Scientist: The target is a bacterial MmcQ/YjbR family DNA-binding protein: MDDVQLERVRRLCLRFPEAWEKLSHGEPNFFTGKRVFTSFAGQYHEEGRAAIWVPAPPGDQEFLIEHQPEVFFKPPYVGHRGWVGIELERIDVEDLSDHIETAWRMIATKKLQKSYDLGEE

The starting minibinder is: MTEREELLRVLRRGRSPEAQEAIARRYGISLADFRRFMEEFDAPPPDGDEPEAAQNEALIAAFEAFVAANR

In silico complex, binder last:
């Protein structure tokens, strides 16, 4: 298990309002209220490469994969919905944080986003 | 580990081409077809209320139907 990458993702996800974590099919998933905005794909696979799956704005999945295919990929099951996979070993924390916040803003209610913007630190 | 448990593990978590190919070979489809199933199957989101066992049964049933159609 890649505990370092999971802790990195936890720090970046759990800062948002009403954020919490639940296992789904053995992998951590991060929620804001009742809606998921980040899914962790850990190293329990034999390949051992940790990733996350996040929703992305229209057109971004294709753009990111085209320009940085070593970082971004089309995930199974949700890729047809425009979600993008991110290889955690190949992205810096600032870019990762930006993608997670973008995903959160796509999923979170406007009320939660206003609350976050007023209390952001 | 049972064959059902191994299939679920690869469907849910497996990114290993070797593991995917082994499952595809077992079920008589190509690796490309196995990956196409994973790209096309619309899995229920984790924020739903459906029990995981029912989700796993649905995934297995969908995979077996796909195999029958593509063998």
């Amino acid at each position: 298990m890649d505990d370092v990458q999971l802790e990195r993702v936890r720090r970046l996800c759990l800062r948002f309002p009403e954020a919490w974590e639940k296992l789904s099919h053995g992998e951590p998933n991060f929620f804001t209220g009742k809606r998921v905005f980040t899914s962790f794909a850990g190293q329990y696979h034999e390949e051992g490469r940790a990733a996350i799956w996040v929703p992305a704005p229209p057109g971004d999945q294709e753009f990111l994969i085209e320009h940085q295919p070593e970082v971004f990929f089309k995930p199974p099951y949700v890729g047809h919905r425009g979600w993008v996979g991110i290889e955690l070993e190949r992205i810096d924390v600032e870019d990762l944080s930006d993608h997670i916040e973008t995903a959160w803003r796509m999923i979170a209610t406007k009320k939660l986003q206003k609350s976050y913007d007023l209390g952001e630190e | 580990m049972t064959e059902r448990e191994e299939l679920l593990r690869v469907l849910r978590r497996g990114r290993s081409p070797e593991a995917q190919e082994a499952i595809a070979r077992r079920y008589g489809i190509s690796l490309a077809d196995f990956r196409r199933f994973m790209e096309e199957f619309d899995a229920p989101p984790p924020d739903g209320d459906e029990p995981e066992a029912a989700q796993n049964e649905a995934l297995i049933a969908a995979f077996e139907a796909f195999v029958a159609a593509n063998r």

Colleague: Structures and outcomes alike are computed rather than measured, with each substitution judged by how a prediction model scores the interface.

Scientist: The first step is Asp42Thr in the binder. What does that loop aspartate touch?

Colleague: It rests against target His80 and forms a salt bridge with target Arg81. Threonine is inferior by the score to the reference, our starting design. No reliable pose emerges, perhaps because the charge pairing is lost.

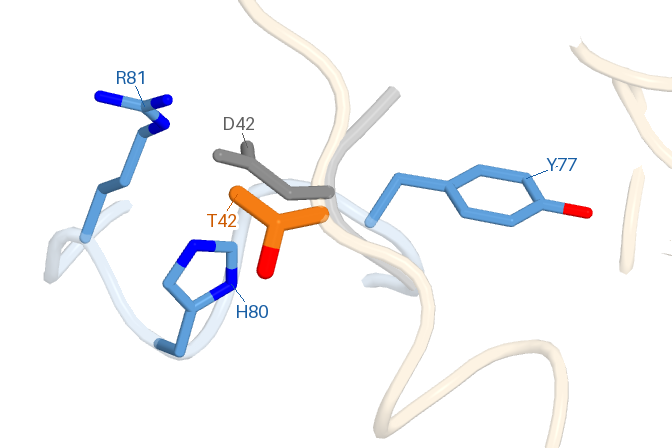
Asp42Thr beside target Tyr77, His80 and Arg81, with the old side chain gray, the new one orange and target residues blue. The close-ups each come from a single predicted structure, whose polar contacts are dashed; the description keeps to bonds found in a majority of the models.

Scientist: What about Gly14Asn, in a loop that grazes target His45?

Colleague: The score is essentially unchanged. Asparagine finds no steady partner, and gains elsewhere may offset losses.

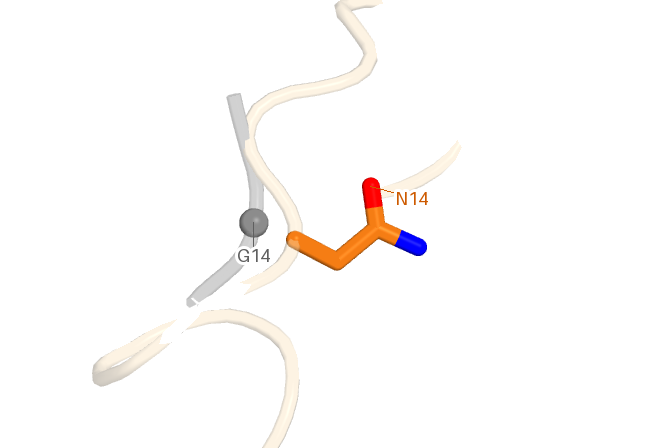
Gly14Asn, with the old binder overlaid on the new pose.

Scientist: And Met38Trp, in helix 3?

Colleague: Methionine lies against target Pro76 and Tyr77, sharing a backbone hydrogen bond with the latter. Tryptophan is expected to reduce affinity. The binder's placement becomes uncertain, suggesting that the rigid rings fit poorly here.

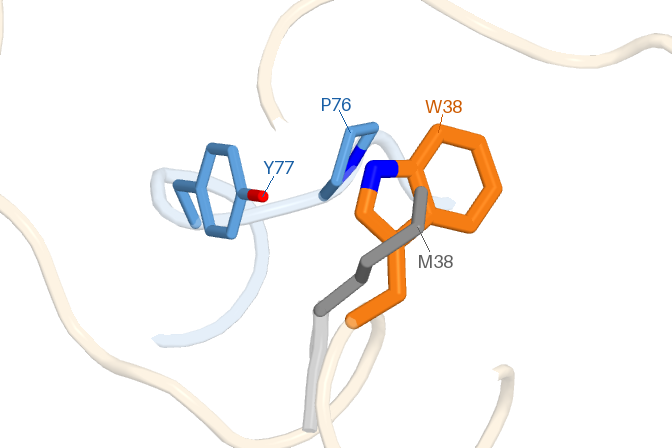
Met38Trp with target Pro76 and Tyr77.

Scientist: Next door, binder Glu39 only brushes target His80. What does Glu39Ser do?

Colleague: It scores about level with the reference. Serine skims target Lys74 and His80, so this side chain probably contributes little.

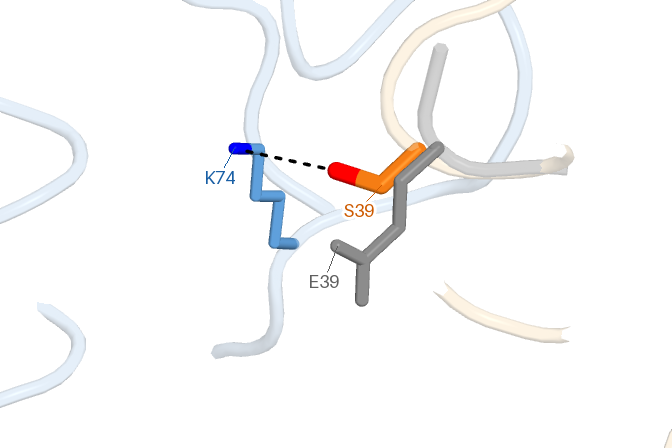
Glu39Ser with target Lys74.

Scientist: How does Glu52Asn fare, in helix 4?

Colleague: Glutamate contacts target Ser24 and His25 and hydrogen-bonds to the histidine's backbone. Asparagine is far inferior by the score. There is no dependable pose; the shorter, neutral side chain may be unable to keep that bond.

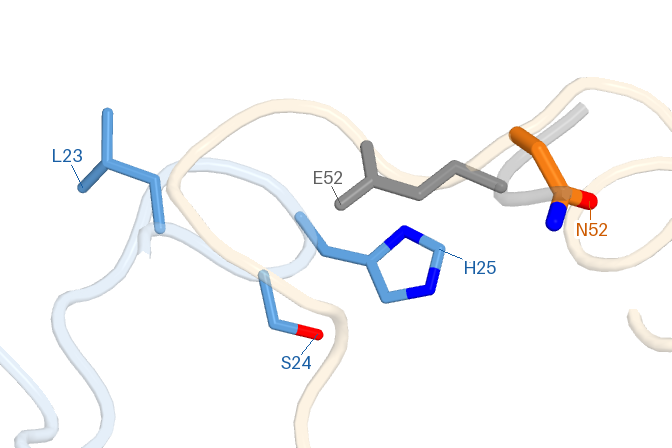
Glu52Asn overlaid on the reference pose, with target Leu23, Ser24 and His25.

Scientist: And Asp47Asn? That loop aspartate meets target Phe31 and hydrogen-bonds to the backbone of target Val36.

Colleague: Expected affinity hardly moves. Asparagine only grazes target Lys22, Phe31 and Lys34, but binder Pro45 gains contact with target Val78 and Arg81, which may compensate.

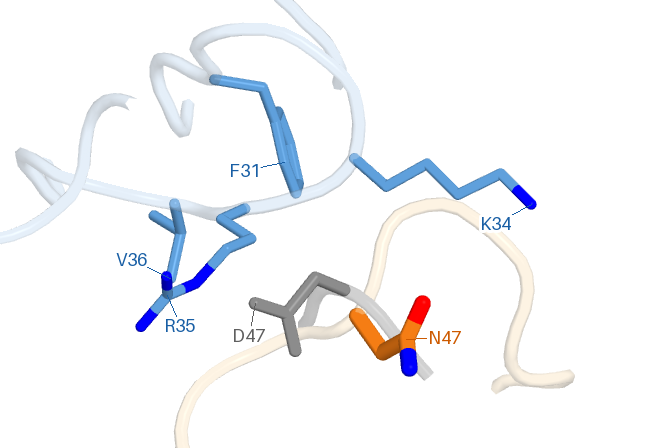
Asp47Asn with target Phe31, Lys34, Arg35 and Val36.

Scientist: What happens with Leu11Tyr, in helix 1?

Colleague: The leucine's backbone hydrogen-bonds to target Tyr77. This substitution is expected to reduce affinity sharply. The complex cannot be modelled with confidence, possibly because the larger ring displaces that backbone.

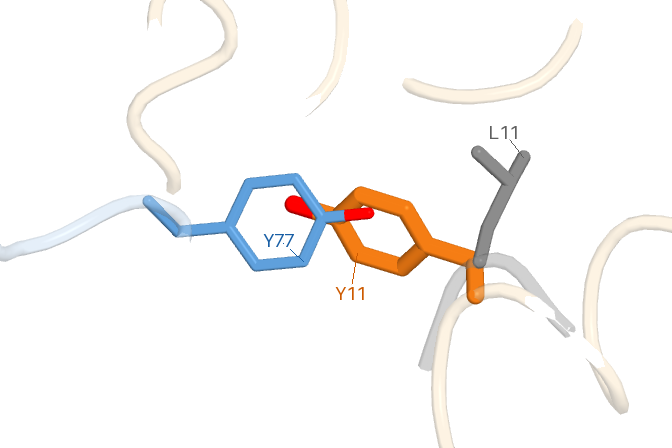
Leu11Tyr overlaid on the reference pose, with target Tyr77.

Scientist: Binder Arg12 leans on target His25 and hydrogen-bonds to it. What of Arg12Asn?

Colleague: It makes little difference to the score. Asparagine keeps both interactions, so arginine's length and charge appear dispensable.

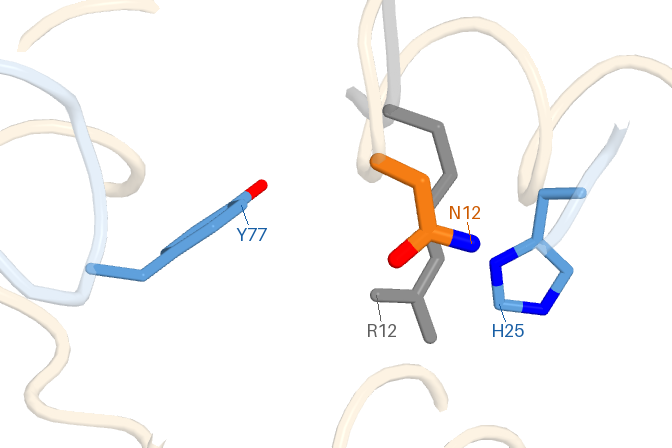
Arg12Asn with target His25 and Tyr77.

Scientist: Back at the glycine near target His45, how about Gly14Met?

Colleague: The score stays about the same. Like asparagine, methionine makes no lasting target contact, which suggests a tolerant position.

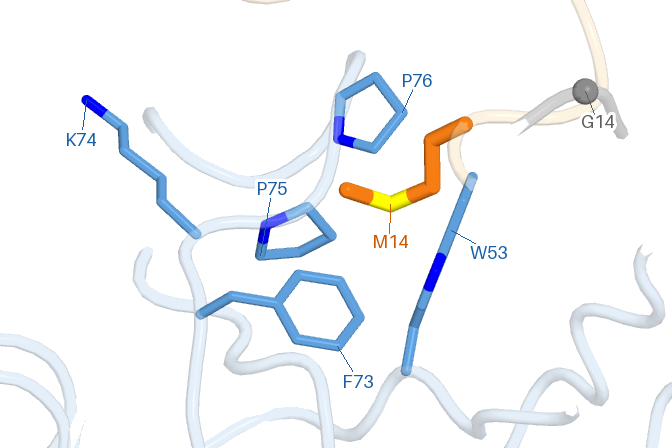
Gly14Met, with the old binder overlaid on the new pose, near target Trp53, Phe73 and Pro76.

Scientist: And Gln55Ser, in helix 4?

Colleague: Glutamine lies against target His25 and hydrogen-bonds to it. By the score, serine is far inferior. No convincing pose remains, and serine is probably too short to reach the histidine.

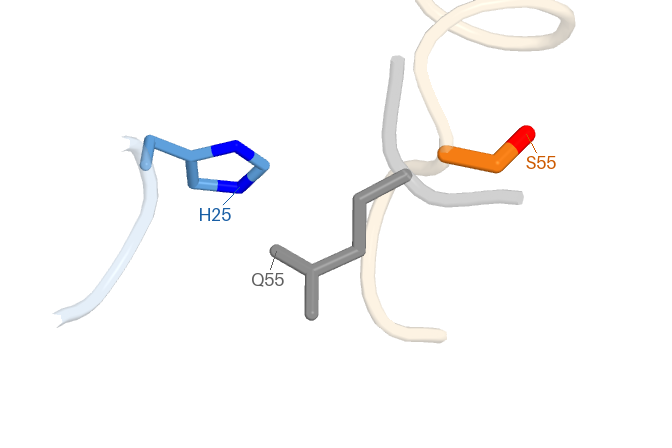
Gln55Ser overlaid on the reference pose, with target His25.

Scientist: Still working from the starting design, what does Ala43Leu do?

Colleague: This loop alanine touches target Tyr77, and its backbone hydrogen-bonds to target Arg81. Leucine is expected to enhance affinity, and this design becomes the reference. Leucine sits against Tyr77, and its backbone now bonds to the tyrosine's backbone. The larger nonpolar side chain may cover the ring better, though new contacts elsewhere, including binder Arg9 with target Tyr44, could contribute.

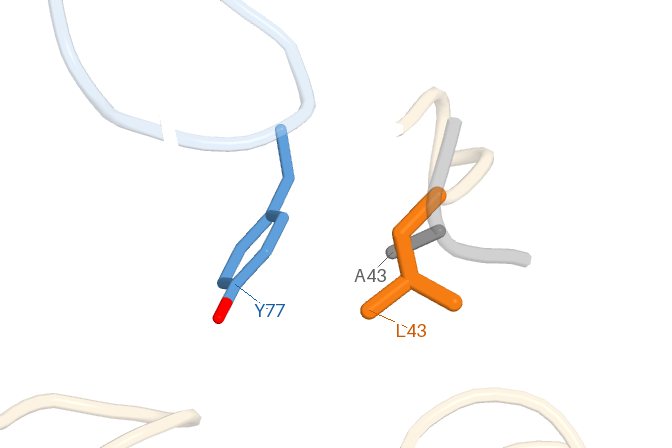
Ala43Leu with target Tyr77.

Scientist: In the same loop, binder Phe41 also rests on target Tyr77. What about Phe41Arg?

Colleague: Against the new reference, it is far inferior by the score. The pose is unresolved, plausibly because a flexible, charged group replaces ring-to-ring packing.

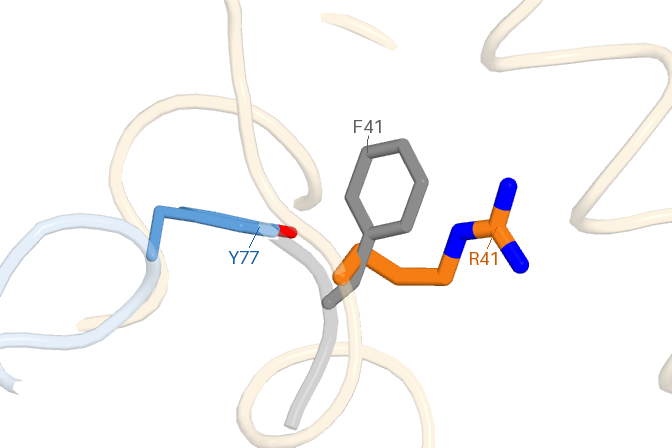
Phe41Arg with target Tyr77.

Scientist: And Asp42Ser?

Colleague: In this reference, aspartate touches and hydrogen-bonds to target His80 while pairing with target Arg81. Serine is expected to reduce affinity. It only brushes target Tyr77 and Arg81. Together with threonine's result, this suggests that a hydroxyl cannot replace the negative charge.

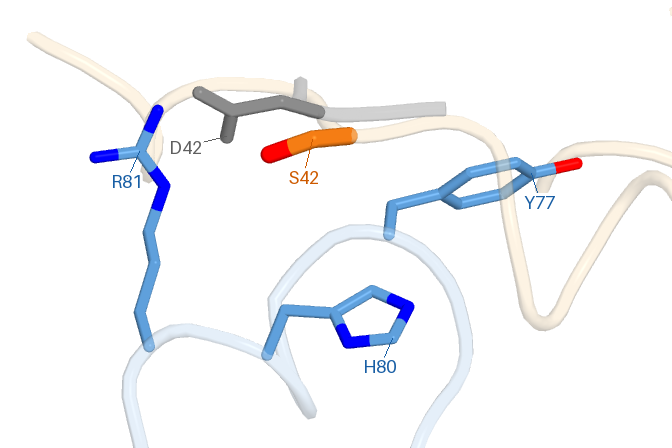
Asp42Ser with target Tyr77, His80 and Arg81.

Scientist: The next step is Leu43Gly, at the leucine lying against target Tyr77. How does it compare?

Colleague: It is far inferior by the score, with no trustworthy pose. Glycine offers no side chain and may loosen the loop. The trend from glycine through alanine to leucine fits a preference for nonpolar bulk.

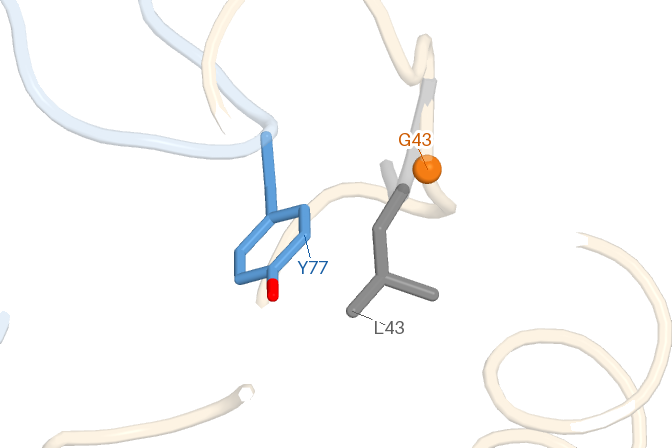
Leu43Gly with target Tyr77.

Scientist: What about Glu52His, where glutamate still meets target Ser24 and His25?

Colleague: Histidine is expected to reduce affinity, and it leaves the binder's position in doubt. Both replacements can form hydrogen bonds, so glutamate's particular reach or charge probably matters.

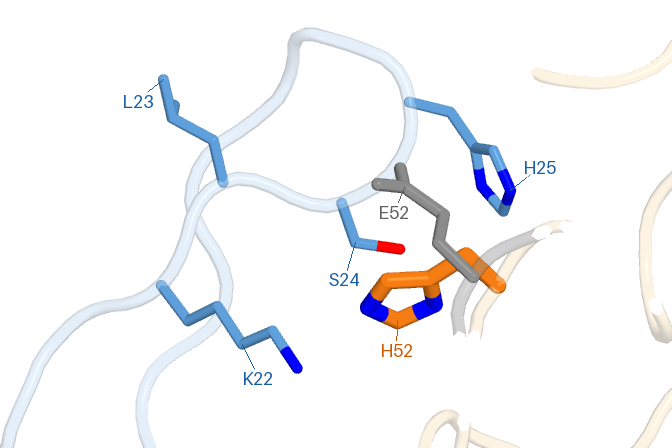
Glu52His with target Lys22, Leu23, Ser24 and His25.

Scientist: And Asp49Tyr? That loop aspartate lies against target Lys34 and forms a salt bridge with it.

Colleague: Tyrosine is superior by the score and joins Leu43 in the reference. It spreads across target Trp20, Gly33 and Lys34, while the backbone of binder Glu50 gains a hydrogen bond to target Lys22. The broader packing seems to outweigh the lost salt bridge.

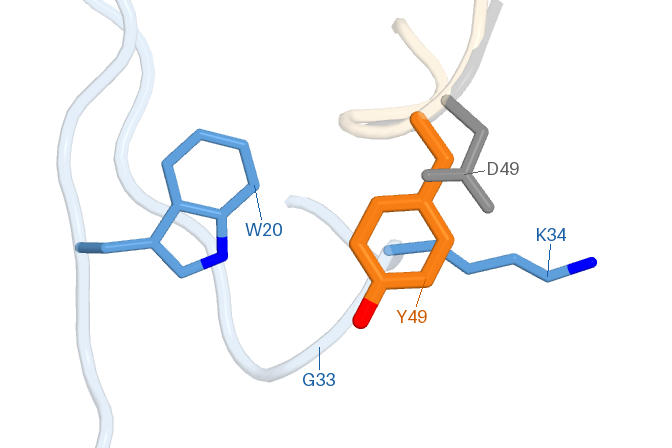
Asp49Tyr with target Trp20, Gly33 and Lys34.

Scientist: In helix 4, binder Asn56 hydrogen-bonds to target His25. What does Asn56Asp do?

Colleague: It is expected to enhance affinity, so the reference takes it on too. Aspartate keeps the bond and may be a stronger acceptor. Binder Arg13 also gains hydrogen bonds to the backbone of target Glu27, Pro28 and Phe40, so the benefit may not be wholly local.

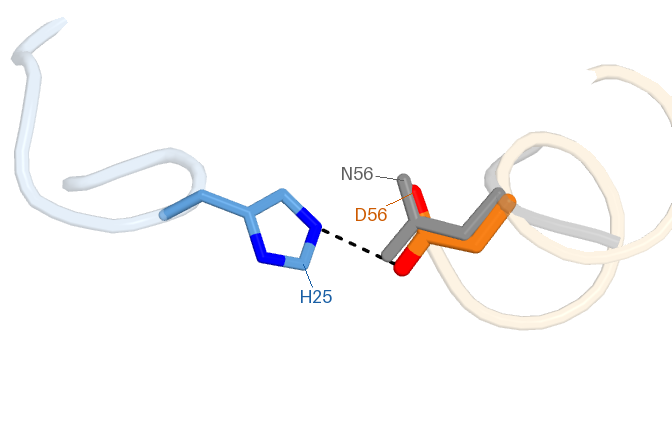
Asn56Asp with target His25.

Scientist: How about Phe41Met, at the ring resting on target Tyr77?

Colleague: That step is far inferior by the score. Methionine still touches Tyr77, so the local contact alone doesn't explain it. Binder Arg13 loses its bonds to target Glu27 and Pro28, hinting that phenylalanine's ring helps seat the wider interface.

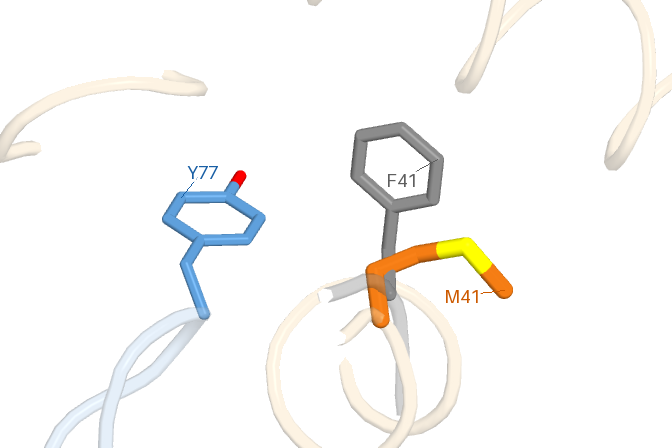
Phe41Met with target Tyr77.

Scientist: And Asp56Thr, at the aspartate bonded to target His25?

Colleague: A large reduction in affinity is expected. No clear pose emerges. Threonine's short, branched side chain probably cannot reach the histidine as asparagine and aspartate do, and it suits helices poorly.

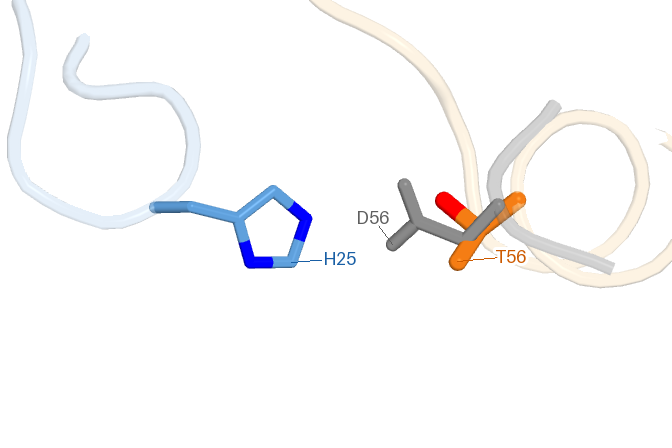
Asp56Thr overlaid on the reference pose, with target His25.

Scientist: Which design is best overall?

Colleague: Ala43Leu/Asp49Tyr/Asn56Asp is far superior to the start by the score, and its interface is confidently predicted. Its sequence is: MTEREELLRVLRRGRSPEAQEAIARRYGISLADFRRFMEEFDLPPPDGYEPEAAQDEALIAAFEAFVAANR

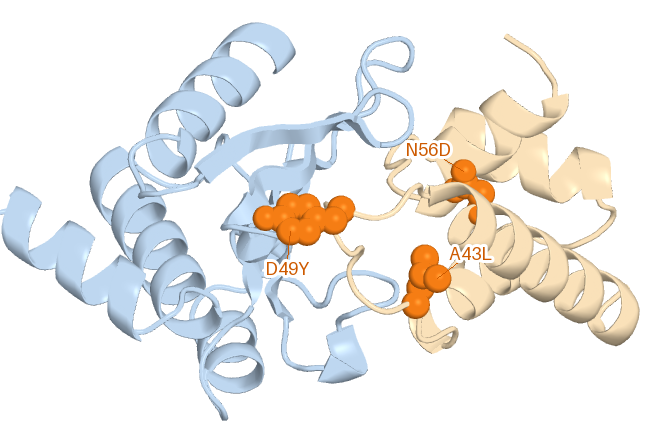
The final complex, with the target pale blue, the binder pale orange and the Ala43Leu/Asp49Tyr/Asn56Asp side chains as orange spheres.

Scientist: So what does this target want from a binder?

Colleague: The predictions favor well-fitted nonpolar side chains around target Tyr77: binder Leu11, Met38, Phe41 and Leu43. Near target Ser24 and His25, they favor polar groups with enough reach, namely binder Glu52, Gln55 and Asp56, although the glutamine's contact is not evident in the final complex. They also favor an acid at binder position 42 for target Arg81, and tyrosine at 49 to cover target Trp20, Gly33 and Lys34. Binder Arg13, Arg15 and Pro45 make broad contacts, but no step tests them.

Binder positions 12, 14, 39 and 47 tolerate the substitutions tried. The predictions argue against large rings at 11 and 38, replacing the ring at 41, glycine at 43, small hydroxyl side chains at 42, 55 and 56, and asparagine or histidine at 52.